Interviewer: A tryptophan stands out at this site, on a target loop beside a lysine and a proline. The target is an SGNH hydrolase-type esterase domain-containing protein from Hyphomicrobiales, and the binder is a designed 87-residue miniprotein.
Target sequence: MTLAMSLRRFMLCLLLALAAPAAAEADEVRIIGDSIGEGVHLASRVPSPANRFNVAIYTSNIFEQIQQMPHGATVVMSLGTNDAVAGALDVQKRVEAIVAAADAQGIKLYWLGPPCVLKPWESNSKKLDELLQAQLAGGPVTYISLQEPSFCDRSLHAGDGVHFTMAGYDRMWQKAATVAGLPVVVASASEHASALSDPREGAHKKHRRRRVHHTPPPPTTSAPQ
Starting binder: MELTEEEKLKFIREAFASLPELSRVMSKVFSSDEELTEKEKELFLKMMIAKGLVQIEVSKGGTPESQELLAEFLKRFSEFEKEFSAN

Predicted structure:
């Protein structure tokens, strides 16, 4: 009787010890990439060691961001919107290099593609989404399309028709977190009340209590990239 | 794929000369439904590349010449972003 109870305590302690490393890995989540990624980062409440958003597939600074990631981290990366603006869709070699960099860093990379936008260059965003989905299929980087019809909804976009409301970014985060097997943290309105404004706002002129949710700042106050 | 230090600095200097035009291009992207011309697309891409190179060089510390160029670029780009946001 006493020996059997001692063995159960030993087995329980051993099981708890084996579970601890998995819990520690769940805390290593990072969000990188472009300004869409910055919005997703705010909705996620994931810690970020550096705020270096404003990246394209065609730019070299994504490799610096990848190289700063902890080994074994789960990394959600938003890229493609700035390439779509420029119509720079011949990206296959760059995508291969990004996949190789993620492998070399030992990260689990989840790629949020260019979302639906309310601009004439949306056709580029959609083409790039199709190209990325095809190229990344079956590979070690998981592609997450943001071209589903709900992201075309004007109510989810900021005034510029390119960036999103916090509700839009939260939906992107929920999709990414579900695909990556991460816990979804529901941000409360009170946690965002202290921010006073959109974090990409270039001025404080809209820094007051807002009583209307869909009164976006005039075009001059949208935080362009 | 990888640029030499001389090529990076040349690219940044050329992009620096194009900063005044970028305001009009950014306004087209975010404040209108107009399509960019091929030259405007090229400028937008050039500026994204230049900004990325500046960010990398700032993280590395750079050479004295590159640090001076980067500081001036960042100053002018910040002034430009303020003008764009005010429009």
């Amino acid at each position: 009787m006493t020996l059997a109870m001692s063995l159960r305590r030993f087995m329980l302690c051993l099981l708890l010890a084996l579970a601890a490393p998995a819990a520690a890995e769940a805390d290593e989540v990072r969000i990188i990439g472009d300004s869409i990624g910055e919005g997703v980062h705010l909705a996620s409440r994931v810690p970020s060691p550096a705020n270096r958003f404003n990246v394209a597939i065609y730019t070299s600074n994504i490799f610096e961001q990848i190289q700063q990631m902890p080994h074994g981290a789960t990394v959600v990366m938003s890229l493609g919107t700035n390439d779509a603006v420029a119509g720079a869709l011949d990206v296959q070699k760059r995508v291969e290099a990004i996949v190789a960099a993620a492998d070399a860093q030992g990260i689990k990379l989840y790629w949020l593609g260019p979302p639906c936008v309310l601009k004439p260059w949306e056709s580029n965003s959609k083409k790039l989404d199709e190209l990325l989905q095809a190229q990344l299929a079956g590979g070690p980087v998981t592609y997450i399309s943001l071209q589903e019809p709900s992201f075309c909804d004007r109510s989810l976009h900021a005034g510029d028709g390119v960036h999103f409301t916090m509700a839009g970014y939260d939906r992107m985060w929920q999709k990414a977190a579900t695909v990556a097997g991460l816990p979804v943290v529901v941000a409360s309105a009170s946690e965002h009340a202290s921010a006073l404004s959109d974090p990409r706002e270039g001025a404080h002129k809209k820094h007051r209590r807002r009583r209307v949710h869909h009164t976006p700042p005039p075009p001059t106050t949208s935080a362009p990239q | 794929m990888e640029l030499t230090e001389e090529e990076k600095l040349k690219f940044i200097r050329e992009a620096f000369a194009s900063l005044p035009e970028l305001s009009r291009v950014m306004s087209k992207v975010f404040s209108s439904d107009e399509e960019l011309t091929e030259k405007e697309k090229e400028l937008f891409l050039k500026m994204m590349i230049a900004k990325g190179l500046v960010q990398i060089e700032v993280s590395k510390g750079g050479t004295p010449e590159s640090q001076e160029l980067l500081a001036e670029f960042l100053k002018r780009f910040s002034e430009f972003e303020k003008e764009f946001s005010a429009n």
What surrounds that tryptophan, and how is each change judged?

Designer: It is Trp121, next to Lys119 and Pro120. Nearby lie the target's Val85 and Ala86, then Tyr58, then a polar patch around Asn61. The binder's first two helices, and the loop between them, cover this surface. Nothing here is measured in a lab: the structures are computed, and each effect is called from how a structure prediction model scores the interface.

Interviewer: The starting design is the first reference. Val29 on helix 1 touches the target's Val85 and Trp121, and its backbone hydrogen-bonds to Lys119. Gly52 on helix 2 only grazes Asn61. True or false: Val29Leu + Gly52Asp would boost the binder's affinity for the target.

Designer: False; predicted affinity goes down, and by a lot. Leu29 keeps all of valine's contacts, and Asp52 gains hydrogen bonds to Ser60 and Asn61. Elsewhere, Ile49 loses Tyr58 and Ile56 loses Glu64. The new polar contacts perhaps don't repay those losses, but the pair can't be separated.

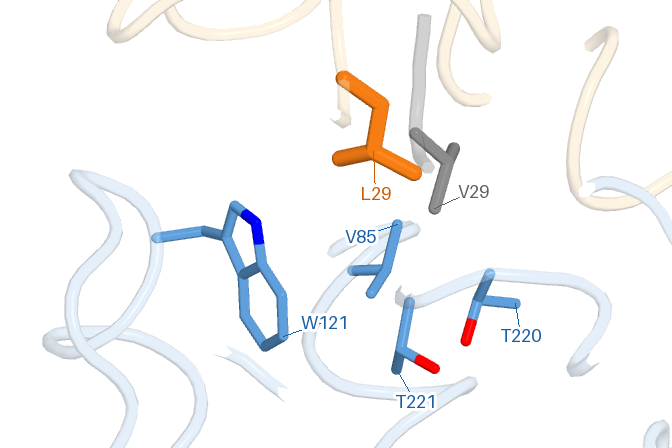
Val29Leu beside the target's Val85 and Trp121, with the old side chain in gray, the new one in orange and the target's residues in blue. Only one of the repeated predictions is pictured each time, with dashes for its possible hydrogen bonds; a bond that most other predictions lack is treated as absent in the text.

Interviewer: Gln55, further along helix 2, hydrogen-bonds to the target's Asn61. What happens to affinity for the target when Gln55Arg is introduced into the binder?

Designer: Affinity is predicted to fall. Arg55 leaves Asn61 and lies against Phe53 instead. A likely reason is that the longer, charged side chain gives up a good polar match.

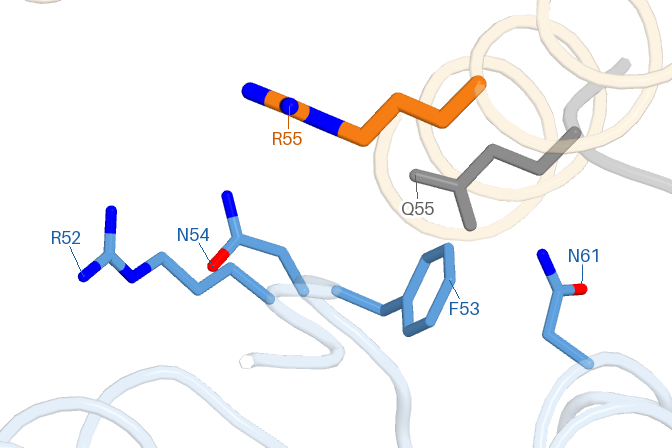
Gln55Arg, with the target's Phe53 and Asn61 among the residues drawn.

Interviewer: Phe30, at the end of helix 1, rests on Asp160, Val162, His163 and Pro224, and its backbone hydrogen-bonds to Lys119. Ala86 of the binder, near its tail, has no steady contact. Is Phe30Lys + Ala86Gly an upgrade?

Designer: No, a predicted downgrade. Lys30 forms a salt bridge with Asp160 and keeps the backbone bond, but its contacts with Val162, His163 and Pro224 go. Gly86 still touches nothing steadily. The likely reason is that one charge pair doesn't make up for a lost aromatic surface.

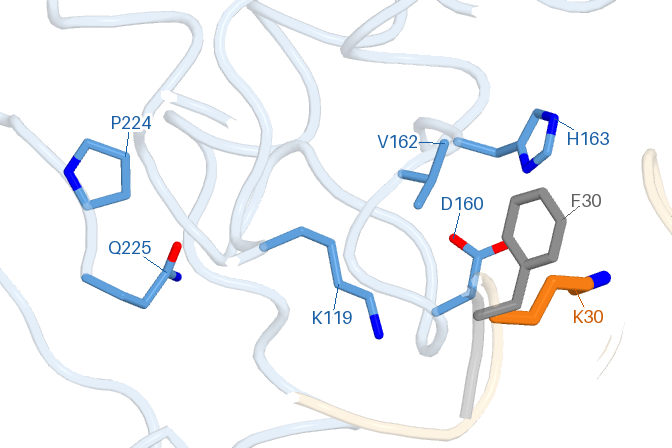
Phe30Lys near the target's Lys119, Asp160, Val162 and His163.

Interviewer: Staying at the binder's tail, Ser85 grazes the target's Thr220 and Thr221, while Ala86 is free. Choose one label for Ser85Asn + Ala86Lys: beneficial, detrimental, or neutral.

Designer: Neutral, by prediction, so the reference stays. Asn85 now rests on Pro217 and hydrogen-bonds to Thr221, and Lys86 finds no steady partner. Contacts at this edge seem to count for little.

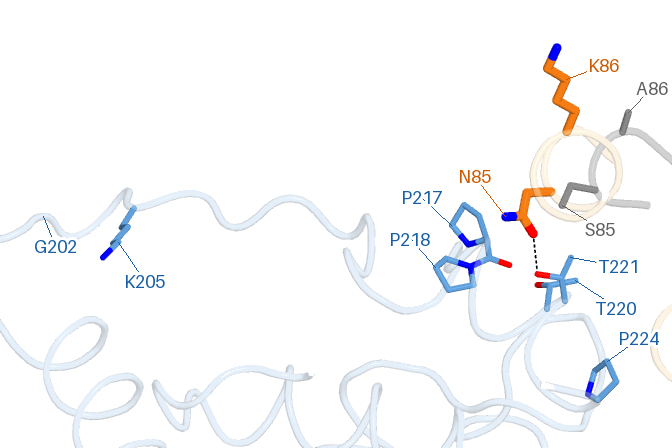
Ser85Asn and Ala86Lys near the target's Pro217 and Thr221.

Interviewer: Back on helix 2, Met48 sits on Asn82 and Lys51 skims Asn54. True or false: Met48Phe + Lys51Arg would boost the binder's affinity for the target.

Designer: False; predicted affinity goes down. Phe48 reaches Asn54, Thr59, Asn82, Pro224 and Gln225, and Arg51 settles on Asn54, yet Ile49 loses Tyr58. The bulkier ring may disturb its neighbor, though the two substitutions came together.

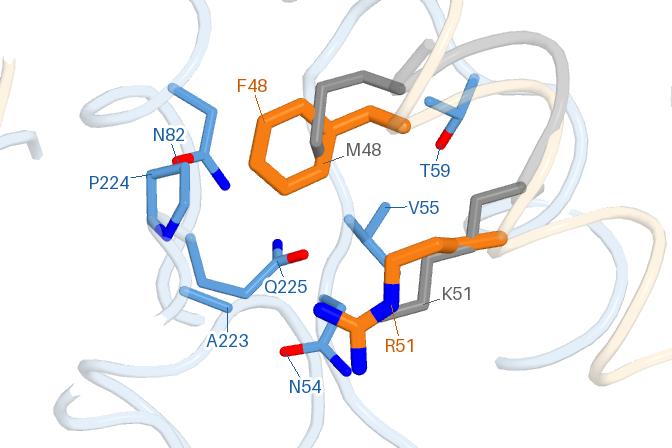
Met48Phe and Lys51Arg near the target's Asn54, Thr59 and Asn82.

Interviewer: Ser31 brushes Lys119, and Gly52 grazes Asn61. What happens to affinity for the target when Ser31Glu + Gly52Phe is introduced into the binder?

Designer: Affinity is predicted to fall sharply. The model no longer places the binder with any confidence, so there are no new contacts to interpret. A large ring in place of glycine is a plausible culprit, but Ser31Glu can't be ruled out.

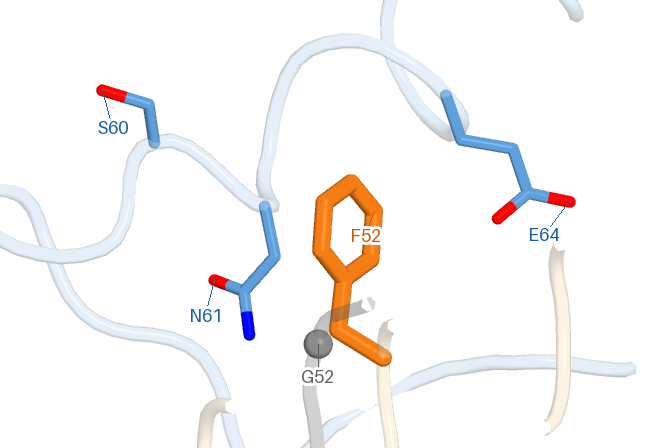
Gly52Phe near the target's Ser60, Asn61 and Glu64.

Interviewer: Leu45, mid-helix 2, lies on Tyr58, Ala86 and Ala88 of the target. Lys51 still only skims Asn54. Is Leu45Arg + Lys51Gln an upgrade?

Designer: Yes, a predicted upgrade, and both substitutions enter the reference. Arg45 stays on Tyr58 and Ala86 and adds a side-chain hydrogen bond to the backbone of Ala86. Gln51 rests on Asn54, and Met48 gains Tyr58. Arginine probably helps by adding polarity without leaving the tyrosine, though this step alone can't prove it.

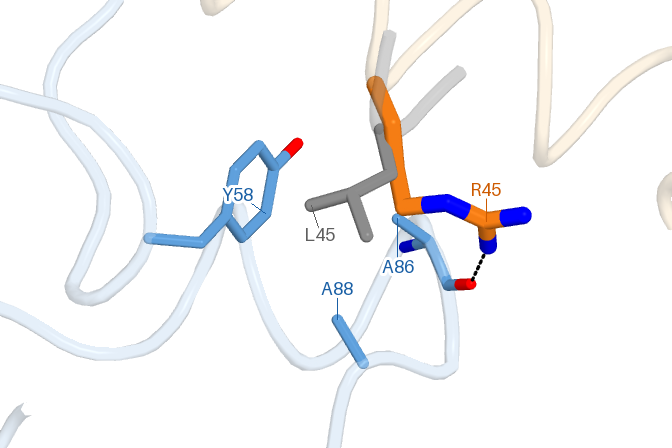
Leu45Arg beside the target's Tyr58, Ala86 and Ala88.

Interviewer: In this new reference, Phe44 covers Asn82, Val85 and Ala86, and Phe73 on helix 3 grazes Asn54. Choose one label for Phe44Met + Phe73Leu: beneficial, detrimental, or neutral.

Designer: Detrimental, by prediction. Met44 keeps only Val85, and Leu73 has no steady contact. Losing the aromatic ring at 44 probably matters more, since Phe73 had little to lose.

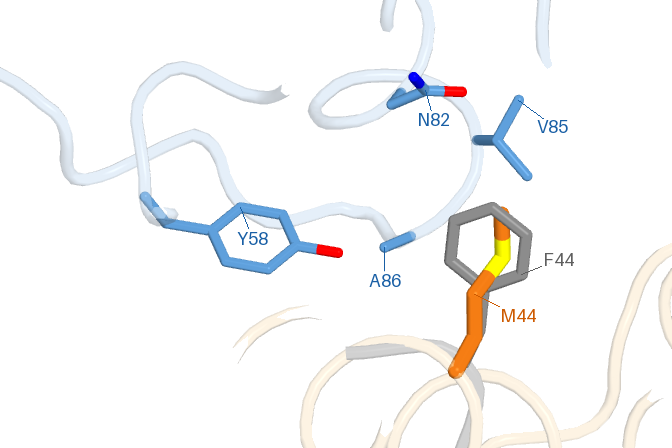
Phe44Met near the target's Asn82, Val85 and Ala86.

Interviewer: One turn earlier, Lys41 rests on Ala86. True or false: Lys41Phe, on its own, would boost the binder's affinity for the target.

Designer: False; predicted affinity goes far down. Phe41 touches both Val85 and Ala86, but Arg45 loses its hydrogen bond to the backbone of Ala86. The bulky ring perhaps crowds out that bond.

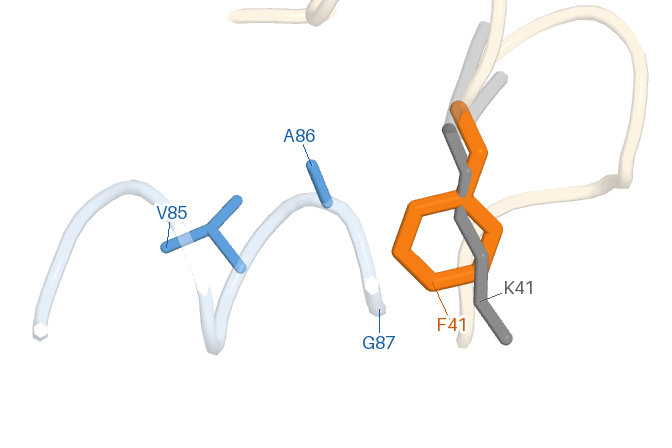
Lys41Phe near the target's Val85, Ala86 and Gly87.

Interviewer: Phe16 has no steady target contact, and Phe77 on helix 3 only brushes Asn54 and Thr220. What happens to affinity for the target when Phe16Met + Phe77Leu is introduced into the binder?

Designer: Affinity is predicted to hold roughly steady, and the reference is unchanged. Met16 still touches nothing, while Leu77 rests on Thr221. Neither position had much contact to lose.

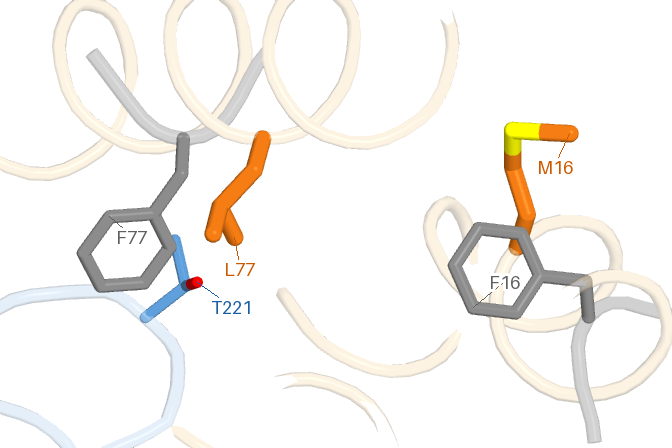
Phe77Leu and Phe16Met, with the old binder laid onto the new pose and the target's Thr221 drawn.

Interviewer: Leu22 on helix 1 and Leu53 on helix 2 both lack steady target contacts. Is Leu22Phe + Leu53Asp an upgrade?

Designer: Yes, a predicted upgrade, and both join the reference. Phe22 still has no steady contact, and Asp53 only grazes Ser60. The pose shifts, but the contacts don't explain the gain or say which substitution brings it.

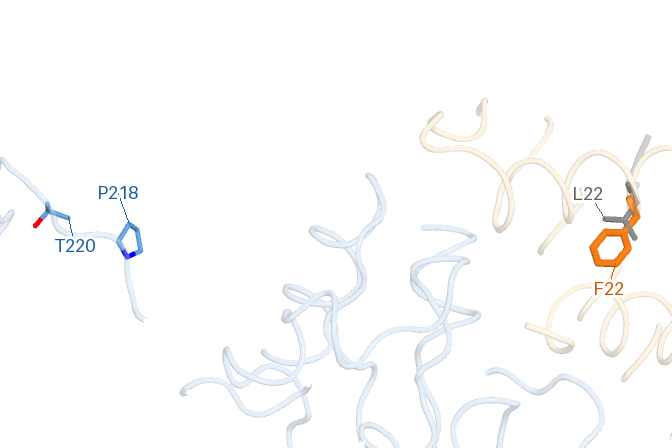
Leu22Phe, with the target's Pro218 and Thr220 the nearest residues drawn.

Interviewer: Lys41 rests on Ala86, and Met48 now spans Asn54, Val55, Tyr58 and Asn82. Choose one label for Lys41His + Met48Leu: beneficial, detrimental, or neutral.

Designer: Detrimental, by prediction. His41 stays on Ala86 and its side chain hydrogen-bonds to the backbone of Val85, but Leu48 keeps only Tyr58 and Asn82. Leucine's shorter reach may be the cost, although histidine could share the blame.

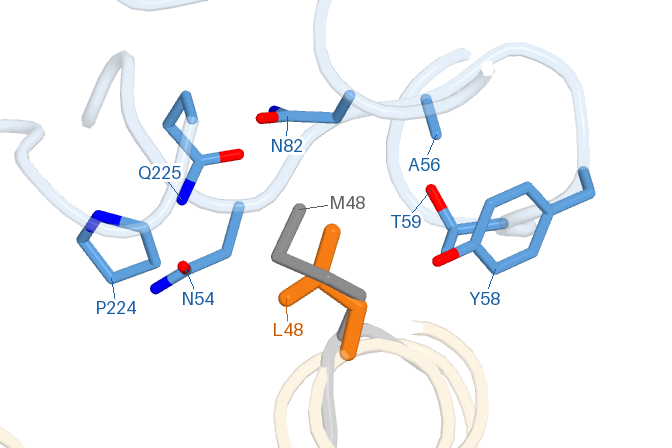
Met48Leu near the target's Asn54, Tyr58 and Asn82.

Interviewer: In the current reference, Arg45 lies on Tyr58, and Phe77 grazes Asn54. True or false: Arg45Lys + Phe77Gly would boost the binder's affinity for the target.

Designer: False; predicted affinity goes down. Lys45 touches Tyr58 and Ala88, Gly77 touches nothing steadily, and Gln51 loses a hydrogen bond to the backbone of Asn54. Positive charge alone may not replace arginine, but the paired glycine clouds the comparison.

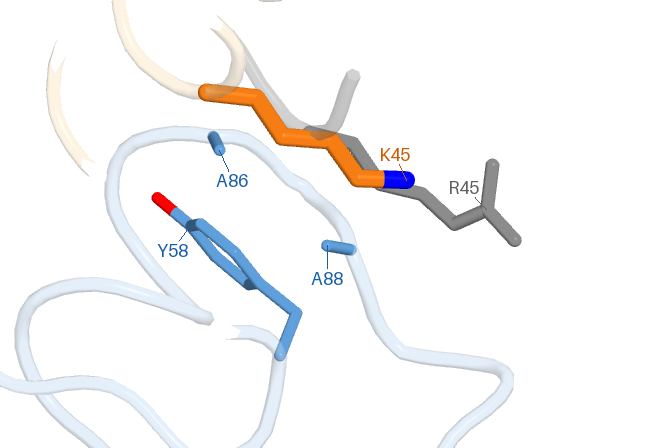
Arg45Lys beside the target's Tyr58, Ala86 and Ala88.

Interviewer: Then a cleaner test, with Arg45 again starting on Tyr58. What happens to affinity for the target when Arg45Leu alone is introduced into the binder?

Designer: Affinity is predicted to fall. Leu45 covers Tyr58, Ala86 and Ala88, yet Met48 and Ile49 both lose Tyr58. With nothing else changed, the drop belongs to this position: the model prefers the larger, polar arginine to a greasy side chain.

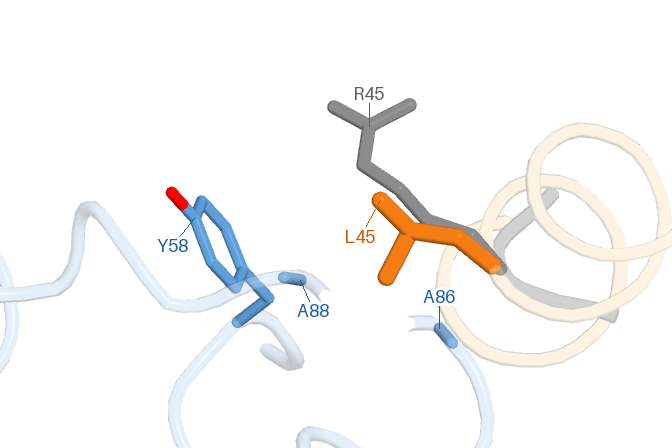
Arg45Leu beside the target's Tyr58, Ala86 and Ala88.

Interviewer: Val29 touches Val85 and Trp121 and bonds to Lys119 through its backbone, while Arg45 sits on Tyr58. Is Val29Ile + Arg45Glu an upgrade?

Designer: No, a predicted downgrade. Ile29 keeps Val85 and the backbone bond but loses Trp121. Glu45 still touches Tyr58, now with the opposite charge. Either change could contribute.

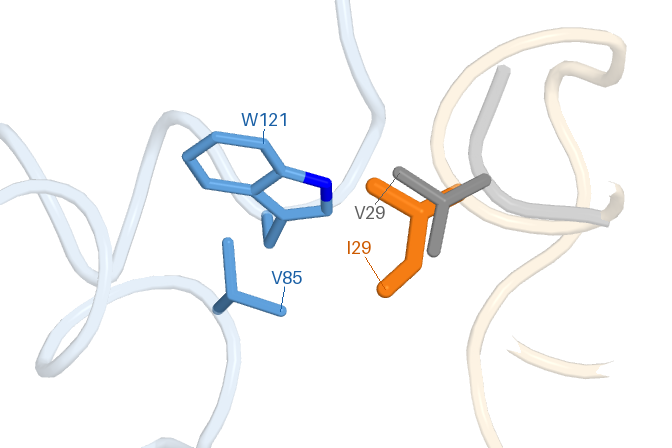
Val29Ile near the target's Val85 and Trp121, with the old binder laid onto the new pose.

Interviewer: Arg45 lies on Tyr58, and Asp53 grazes Ser60. Choose one label for Arg45Leu + Asp53Tyr: beneficial, detrimental, or neutral.

Designer: Detrimental, by prediction. Leu45 touches Tyr58 and Ala86, Tyr53 merely grazes Ser60, and Gln51 loses its bond to the backbone of Asn54. Leucine at 45 already costs affinity by itself in the model, so it probably accounts for some of this; tyrosine's share is unknown.

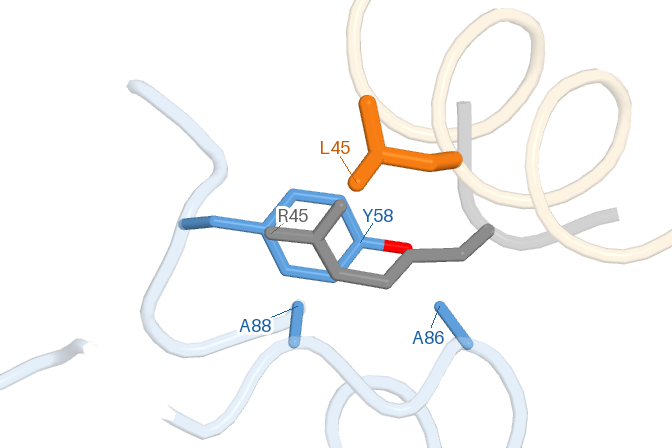
Arg45Leu beside the target's Tyr58, Ala86 and Ala88, with the old binder laid onto the new pose.

Interviewer: Ser18, on helix 1, has no steady target contact. True or false: Ser18Ala would boost the binder's affinity for the target.

Designer: True; predicted affinity goes up, and alanine enters the reference. Ala18 touches nothing steadily either, so its effect must be indirect. As the pose shifts, Phe22 reaches Asn54 and Phe30 gains Val85 and Trp121, while Val29 loses Val85 and its backbone bond to Lys119. Why so small a change moves the pose isn't clear from the contacts.

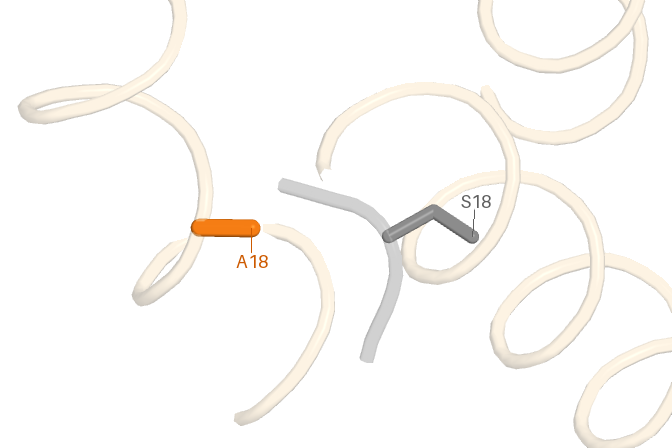
Ser18Ala, with the old binder laid onto the new pose and no target residue close enough to be drawn.

Interviewer: Which design is the overall best?

Designer: This reference, carrying Ser18Ala + Leu22Phe + Leu45Arg + Lys51Gln + Leu53Asp. It is predicted to be far better than the start, with a confidently modelled interface.
Best design: MELTEEEKLKFIREAFAALPEFSRVMSKVFSSDEELTEKEKELFRKMMIAQGDVQIEVSKGGTPESQELLAEFLKRFSEFEKEFSAN

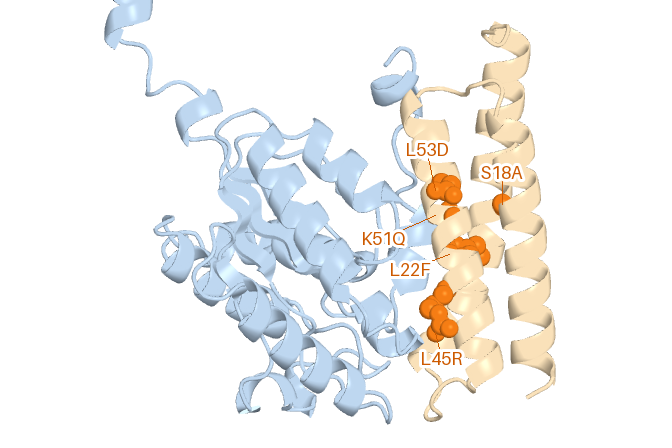
The whole complex, with the target in pale blue, the binder in pale orange and the changed side chains as orange spheres.

Interviewer: So what does this target want from a binder?

Designer: The predictions favor an aromatic side chain at binder position 30, against Val85, Trp121, Val162 and His163. Around it, the backbones of residues 30 to 32 bond to Lys119, Asp33 forms a salt bridge with that lysine, and Glu35 rests on Pro120 and Trp121 and bonds to Asn124. Those last two were never varied, so they are features of the model rather than tested lessons.

On helix 2, position 45 is the best supported: arginine is favored over leucine, which loses even when changed alone. Lysine and glutamate also fare worse, though each came with a partner. Position 44 seems to want phenylalanine against Val85 and Ala86, and position 48 a flexible methionine against Asn54, Tyr58 and Asn82; both rest on paired substitutions. Lys41 should not become phenylalanine, a clear predicted loss by itself. Gln55 should stay uncharged and polar to hold Asn61, since arginine there also loses alone.

The predictions advise caution at Gly52, where both replacements coincide with large losses, though never in isolation. The tail and position 77 look more forgiving. The broader lesson is that adding contacts is not enough: several substitutions touch more of the target and still rank lower, often as neighbors lose their hold on Tyr58. And Ser18Ala shows that a residue away from the interface can still matter in the model.